The target is a TnpC family protein from a mobilizable transposon of Porphyromonas, possibly a single domain of it, and the binder is a nanobody.

Target sequence: MAPKSIEPEFIQEIRVNQQRKQSDKSKEKLEIAISYTQHEFAPYVSDDDLKELCQHITAYSEGNILQNPQPVRVVKLTSLDLYHFGWNIWKHFSIGKQDEVALFLKLVFAEALKDVEPDTIKSHLKDEEQKGLIKIQKRLLE

Starting nanobody: EVQLVESGGGLVQAGGSLRLSCVASGITEPLETMAWYRQPPGNERDWVATILIFMDLYADSVKGRFTVSRDNAKNTLYLQMNSLEPEDTATYYCWDRKRRIWGQGTLVTVSS

A model of the two together, with the target as the first chain:
């Protein structure tokens, strides 16, 4: 029996299956990040601002930062908490540089971070890991 | 023991609508993240939609046509499917992320 050649349709089936598996993983990471964001921020933001924050997280997961966003307003959280949130999100998605998550934080939490430059945000993302209301996570809960 | 039971599937002509239900029984804590998946004949299971607190997510292929919702008093998840196409033919499953359990599925057949 002659060796069976690889048909172009078979290669496309492999590609489709691999794309589906990658899409499933990306969707799962987004669901985890949104659930984490909602549980962490629920005590500190309004319902409308929480919905806005989740839209920003969704855009971030796709490699985008929304332009001219309405700032998400927080109560009781400090810059340290927001830095930790940023680090947790950056590590969870693993899709970009810390420069990008620093810009994300600056734009999304513009009121809280109005006097802080993005480079400063970047350099302090992991400061005082065991302090604050939002703490550094080794892995977001599944 | 927690169980998910889907219903509402059936045969519908292209362009039609169906509403699927997924009833959770035996739960002692509120439902959180729930999802709909579908398995077309001879294919693997594909994600359709997820409902979270304050946010819903949809696969690109169903955006604008499908709507996910829930009734927490009845522990029920819904999928409203409009403008159905033959490519929507599949067995539809609900999934509870927290408990990692699947329902048994309900068949939707969309004819030309």

The site is a largely helical surface between target R20 and C54, joined by loop residues L141 and E142. Numbering runs sequentially along each chain, without an antibody scheme. All structures and outcomes here are model predictions, untested by experiment. Each design mutates the parent sequence, meaning the best one so far.

## Design 1: K98F

Binder K98, in CDR3, makes no lasting contact with the target. Is K98F better, worse or the same for binding?

Far better, by prediction. The phenylalanine lies against target S35, H39 and L141, and binder R97 also reaches L141. The ring probably fills a patch between helix and loop that a flexible, charged lysine leaves exposed. K98F joins the parent sequence.

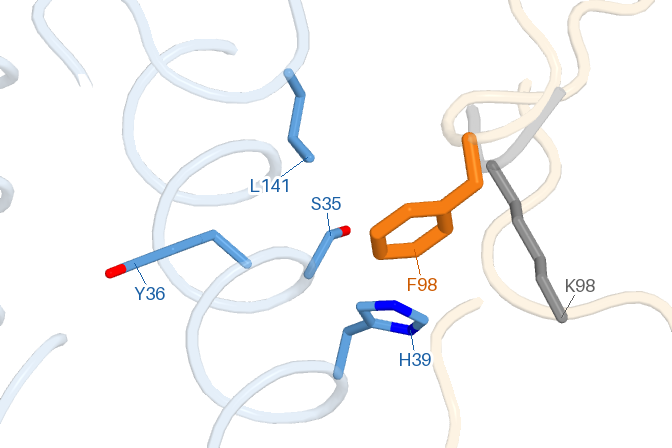
K98F near target S35, Y36, H39 and L141, with the old binder laid onto the new pose, the old side chain gray, the new one orange and target residues blue. Here and below, any dashes link polar atoms that lie close in one sampled model; the discussion ignores those that don't recur across predictions.

## Design 2: R97Y

Binder R97, in CDR3, forms a salt bridge with target E31 and touches I32 and L141. Would you expect R97Y to help the binder engage?

No, it should greatly hinder engagement. The model finds no reliable placement for this binder, so there are no new contacts to interpret. Tyrosine cannot supply the positive charge that pairs with E31, a plausible cause.

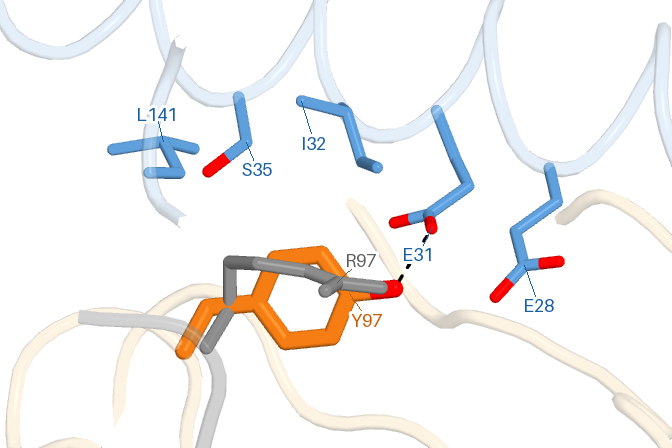
R97Y with target E28, E31, I32, S35 and L141.

## Design 3: L57G

Binder L57, in CDR2, rests against target E31. Suppose L57G is introduced: what happens to binding?

It is predicted to weaken. Glycine only grazes E31, and although binder W47 now touches that glutamate, both the hydrogen bond from binder T50 and the R97 salt bridge disappear. Leucine may hold E31 in position for these partners.

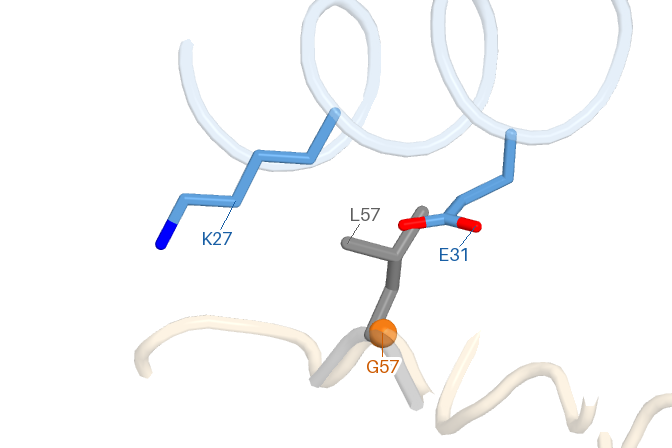
L57G with target K27 and E31.

## Design 4: L52Y

Binder L52, in CDR2, nestles against target I34 and S35. How does L52Y compare with the parent sequence?

It is predicted to underperform badly. Tyrosine keeps both contacts, reaches target Q38, and hydrogen-bonds to S35 and the E31 backbone. However, binder T33 loses its bond to S35, I53 its packing against Q38, and R97 its contact with I32. The larger ring may displace its neighbors at a cost the new bonds cannot repay.

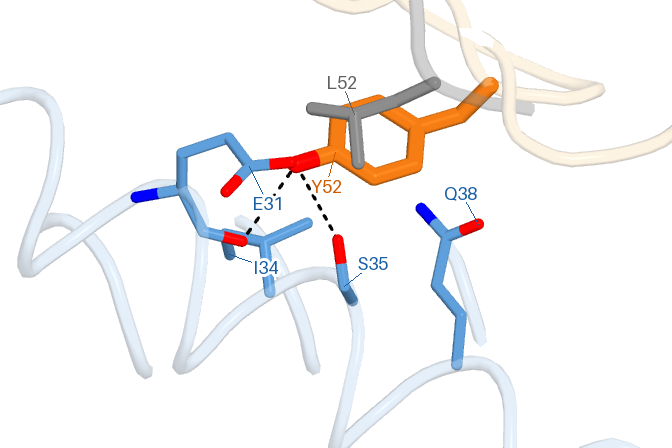
L52Y with target E31, I34, S35 and Q38.

## Design 5: L57N

The parent sequence still has L57 leaning on target E31. Would L57N be worth keeping?

No, predicted binding declines sharply. Asparagine touches E31 and hydrogen-bonds to it, but binder T50 loses its own bond to that residue. Together with the glycine result, this suggests that position 57 serves best as nonpolar support for the bonds around E31.

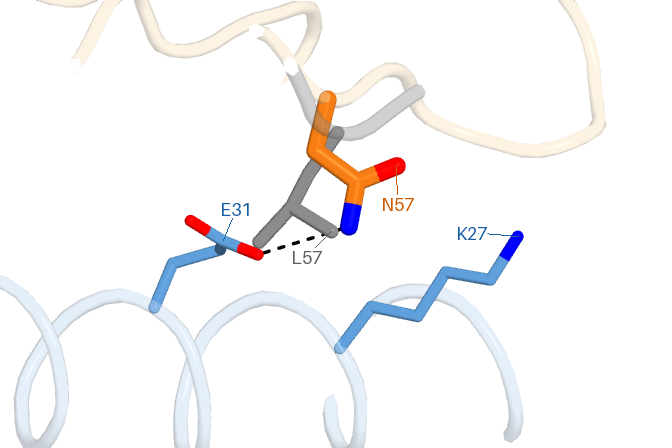
L57N with target K27 and E31.

## Design 6: Y58E

Binder Y58, in CDR2, only brushes target K27. With Y58E, does the binder hold on any differently?

Yes, it is predicted to hold on better. E58 hydrogen-bonds to K27 through its backbone, while binder W47 gains contact with target E31, and binder L52 and F54 with Q38. No salt bridge appears at position 58, so the benefit may come from CDR2 settling more closely along the helix. Y58E is carried forward.

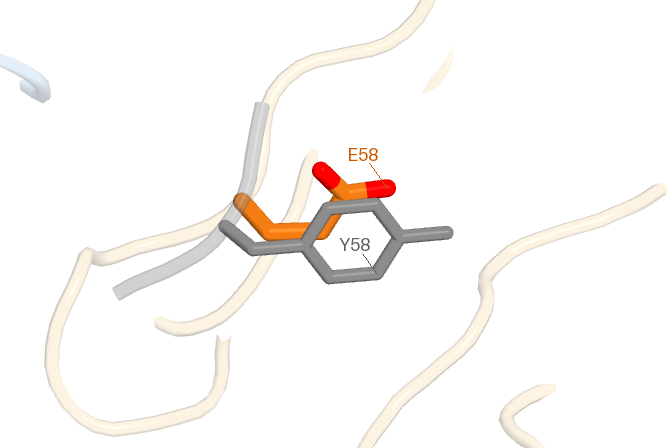
Y58E, with no target residue near enough to be drawn.

## Design 7: F98K

Binder F98 contacts target S35, H39 and L141. With E58 in place, is F98K better, worse or the same?

Far worse, by prediction. Lysine retains only H39. Binder W47 and T50 also lose a contact and a hydrogen bond to target E31, and L52 leaves Q38, suggesting that the ring steadies the interface beyond its own patch.

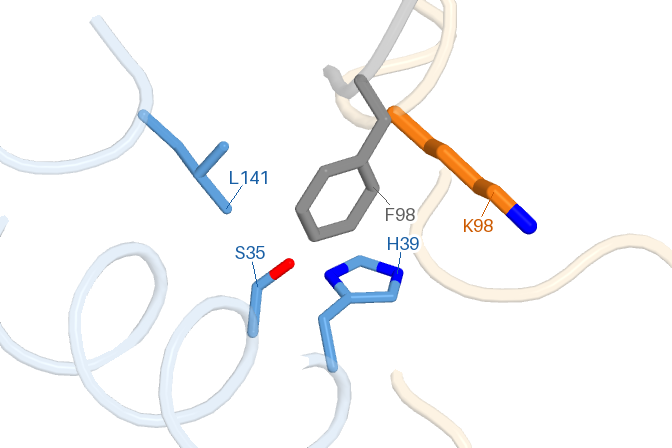
F98K with target S35, H39 and L141.

## Design 8: A59L

Binder A59, in CDR2, sits against target D24. Would you expect A59L to help engagement?

No, it should hinder it severely. Leucine still touches D24, but binder D60 loses its backbone hydrogen bond there, and L52 loses target Q38. D60 also escapes the like charge of D24, apparently without enough benefit. The space probably suits only a small side chain.

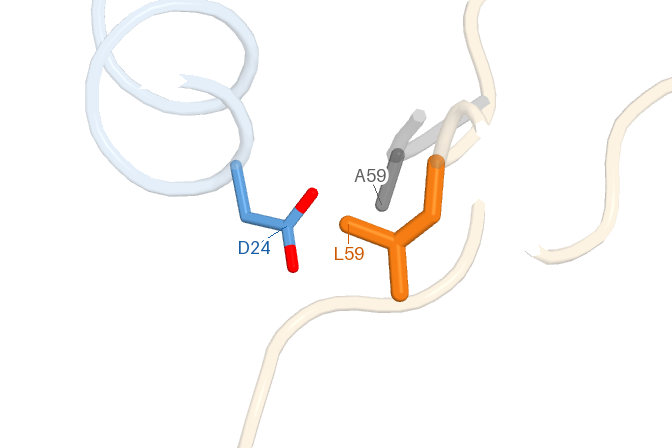
A59L with target D24.

## Design 9: R97S

Binder R97 still pairs with target E31 and touches I32 and L141. What would R97S do to binding?

It is predicted to weaken greatly. Serine barely reaches L141, and the salt bridge is gone. Binder W47's contact and T50's hydrogen bond with E31 vanish too, as does F54's contact with target Q38. Serine and tyrosine differ widely in size, so their shared lack of charge is the likelier problem.

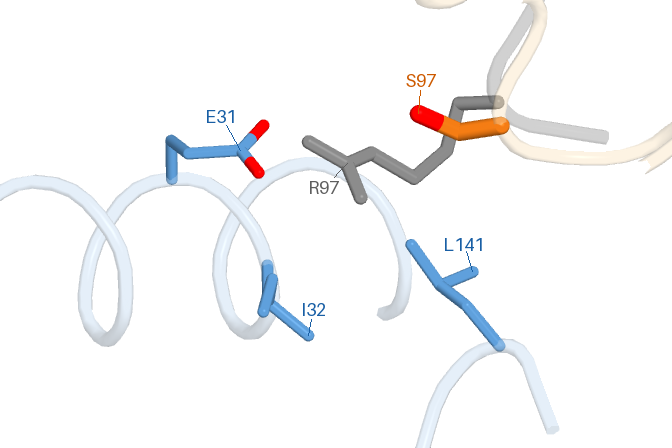
R97S with target E31, I32 and L141.

## Design 10: T50N

Binder T50, in CDR2, touches target E31 and hydrogen-bonds to it. How does T50N measure up to the parent sequence?

It is predicted to fall far short. Asparagine preserves both interactions, and binder L52 and R97 add packing against E31. Yet L52 and F54 leave target Q38, and binder S61 loses its backbone bond to D24. The longer side chain may shift the binder, though the local contacts alone do not explain so large a drop.

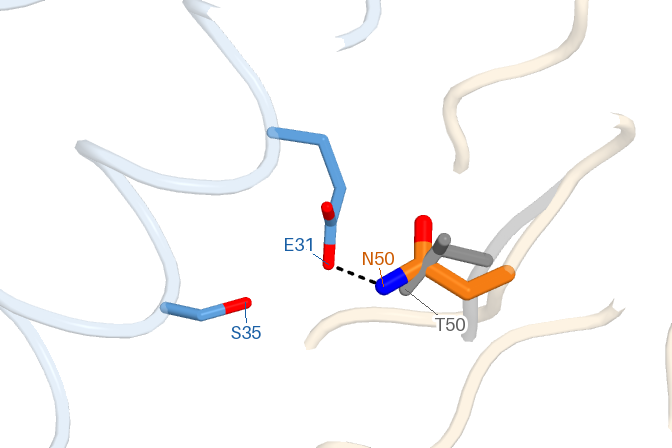
T50N with target E31 and S35.

## Design 11: R97K

Arginine remains at binder position 97, bridging to target E31 beside I32 and L141. Would R97K be worth keeping?

Not especially; predicted binding barely changes. Lysine keeps the salt bridge and the L141 contact, and adds hydrogen bonds to target S35 and the E142 backbone. Binder T33 loses S35, and Y37 its bond to target E28. These trades seem to balance, supporting a long, positive side chain as the real requirement. R97 stays.

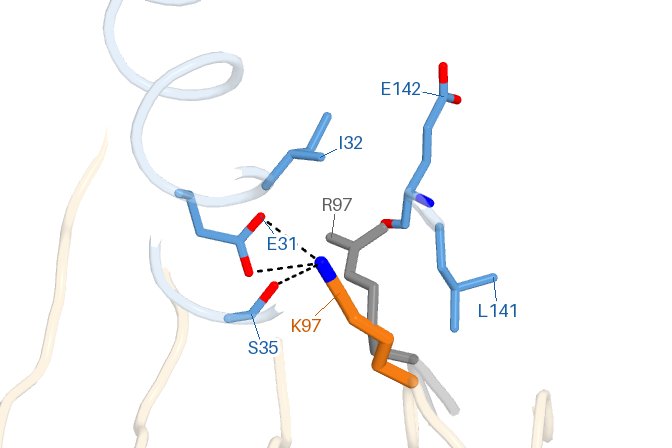
R97K with target E31, I32, S35, L141 and E142.

## Design 12: L52I

Binder L52 now touches target I34, S35 and Q38. Does L52I change the binder's hold?

Yes, the predicted hold loosens. Isoleucine reaches only I34, while binder W47 loses target E31 and S61 its backbone bond to D24. Isoleucine matches leucine in size but branches nearer the backbone. With tyrosine also unfavorable, shape seems to matter here.

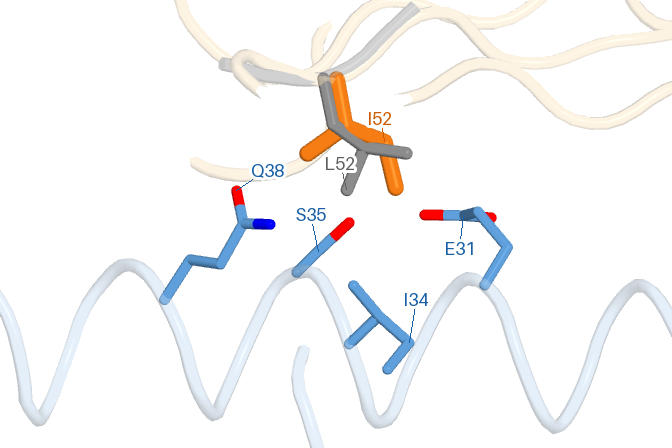
L52I with target E31, I34, S35 and Q38.

## Design 13: R100E

Binder R100, in CDR3, touches target E142 and hydrogen-bonds to its backbone. Is R100E better, worse or the same?

About the same, by prediction. Glutamate makes no lasting target contact, and binder T33 loses its bond to target S35. R100's interactions at the end of the target chain are probably exposed to water and contribute little. The parent sequence keeps R100.

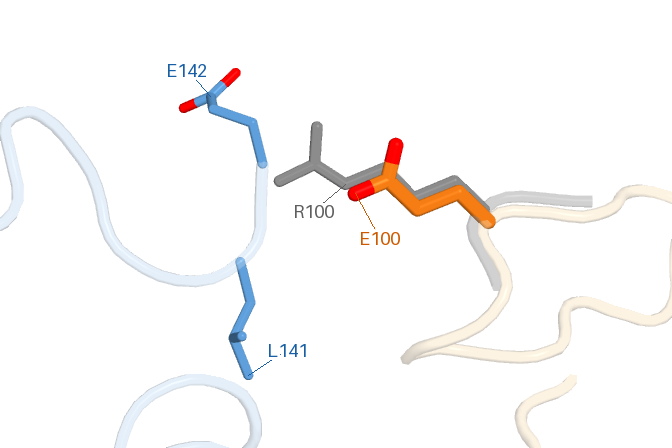
R100E with target L141 and E142.

## Design 14: E32Y

Binder E32, in CDR1, hydrogen-bonds to target H39. Would you expect E32Y to help engagement?

No, predicted engagement seems unaffected. Tyrosine finds no stable partner, binder T33 leaves target S35, and L52 leaves Q38. The H39 bond appears dispensable, and a ring seems to offer nothing without a surface to lie against. E32 stays.

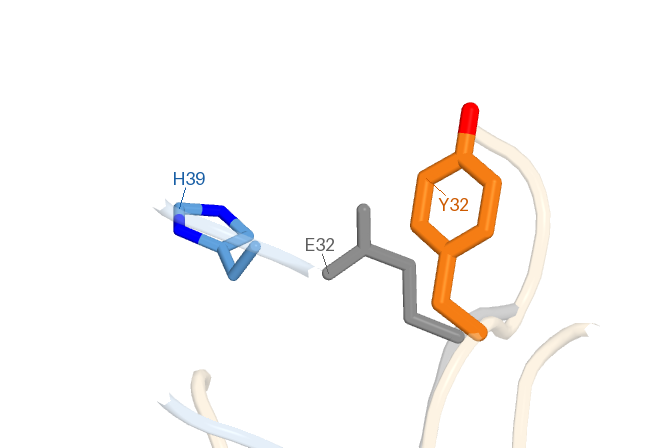
E32Y with target H39.

## Design 15: T33Y

Binder T33, in CDR1, touches target S35 and hydrogen-bonds to it. Suppose T33Y is introduced: what happens to binding?

It is predicted to improve. Tyrosine spreads across target S35, Q38 and H39, and binder R100 gains a bond to the L141 backbone. Broader packing probably outweighs the loss of the threonine's hydrogen bond, binder E32's bond to H39 and L52's contact with Q38. T33Y joins the parent sequence.

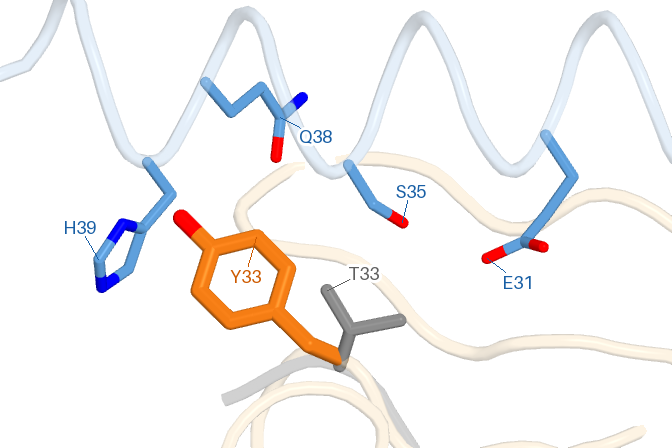
T33Y with target E31, S35, Q38 and H39.

## Design 16: F98K

Binder F98 contacts target S35, H39 and L141, and now shares the first two with Y33. How does F98K compare in this setting?

It is predicted to underperform, though less severely than before. Lysine again keeps only H39, and binder R100 loses its bond to L141. Binder W95 gains contact with target E142, and R97 with E31 and I32. Y33 may cushion the loss, but it does not replace the phenylalanine, which stays.

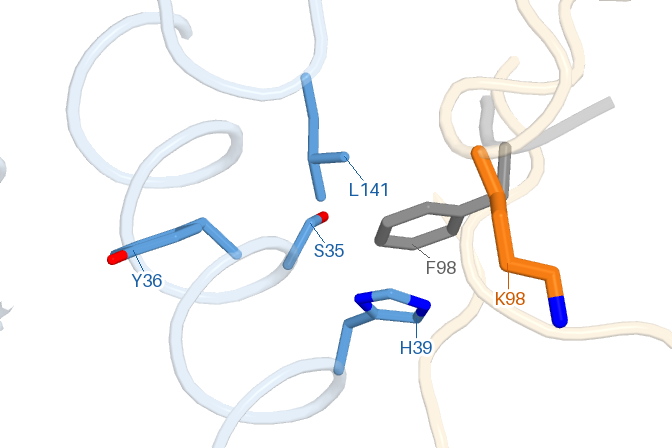
F98K with target S35, Y36, H39 and L141.

## What the target wants

The best design carries K98F, Y58E and T33Y. Its interface is modelled with confidence, and its predicted binding is far better than that of the starting nanobody.

Final sequence: EVQLVESGGGLVQAGGSLRLSCVASGITEPLEYMAWYRQPPGNERDWVATILIFMDLEADSVKGRFTVSRDNAKNTLYLQMNSLEPEDTATYYCWDRFRRIWGQGTLVTVSS

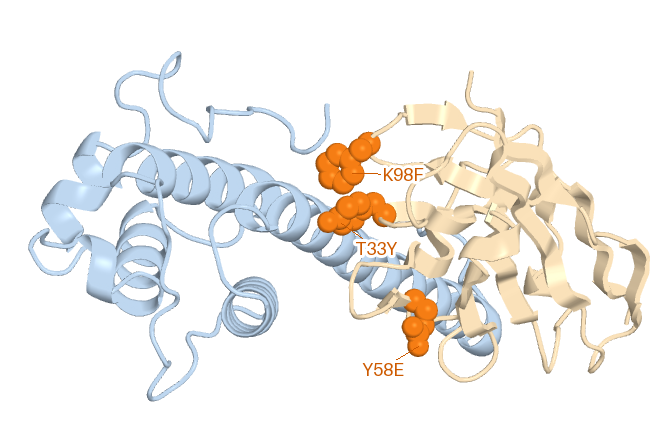
The final complex, with the target pale blue, the binder pale orange and the side chains that differ from the start as orange spheres.

The predictions favor an interface built around target E31, with a long positive side chain at binder position 97, either arginine or lysine, a hydrogen bond from T50 and nonpolar support from L57. They also favor aromatic rings at binder positions 98 and 33, which together cover target S35, Q38, H39 and L141. Leucine suits position 52 against target I34, alanine suits position 59 beside target D24, and glutamate is preferred to tyrosine at position 58. Binder positions 32 and 100 tolerate the changes tried.

The predictions argue against removing the charge at binder position 97, returning to lysine at 98, adding bulk at 52 or 59, or putting a tiny or polar residue at 57. Even the mild mutations T50N and L52I are disfavored, and a new hydrogen bond appears to be a poor trade when it disturbs the contacts around it.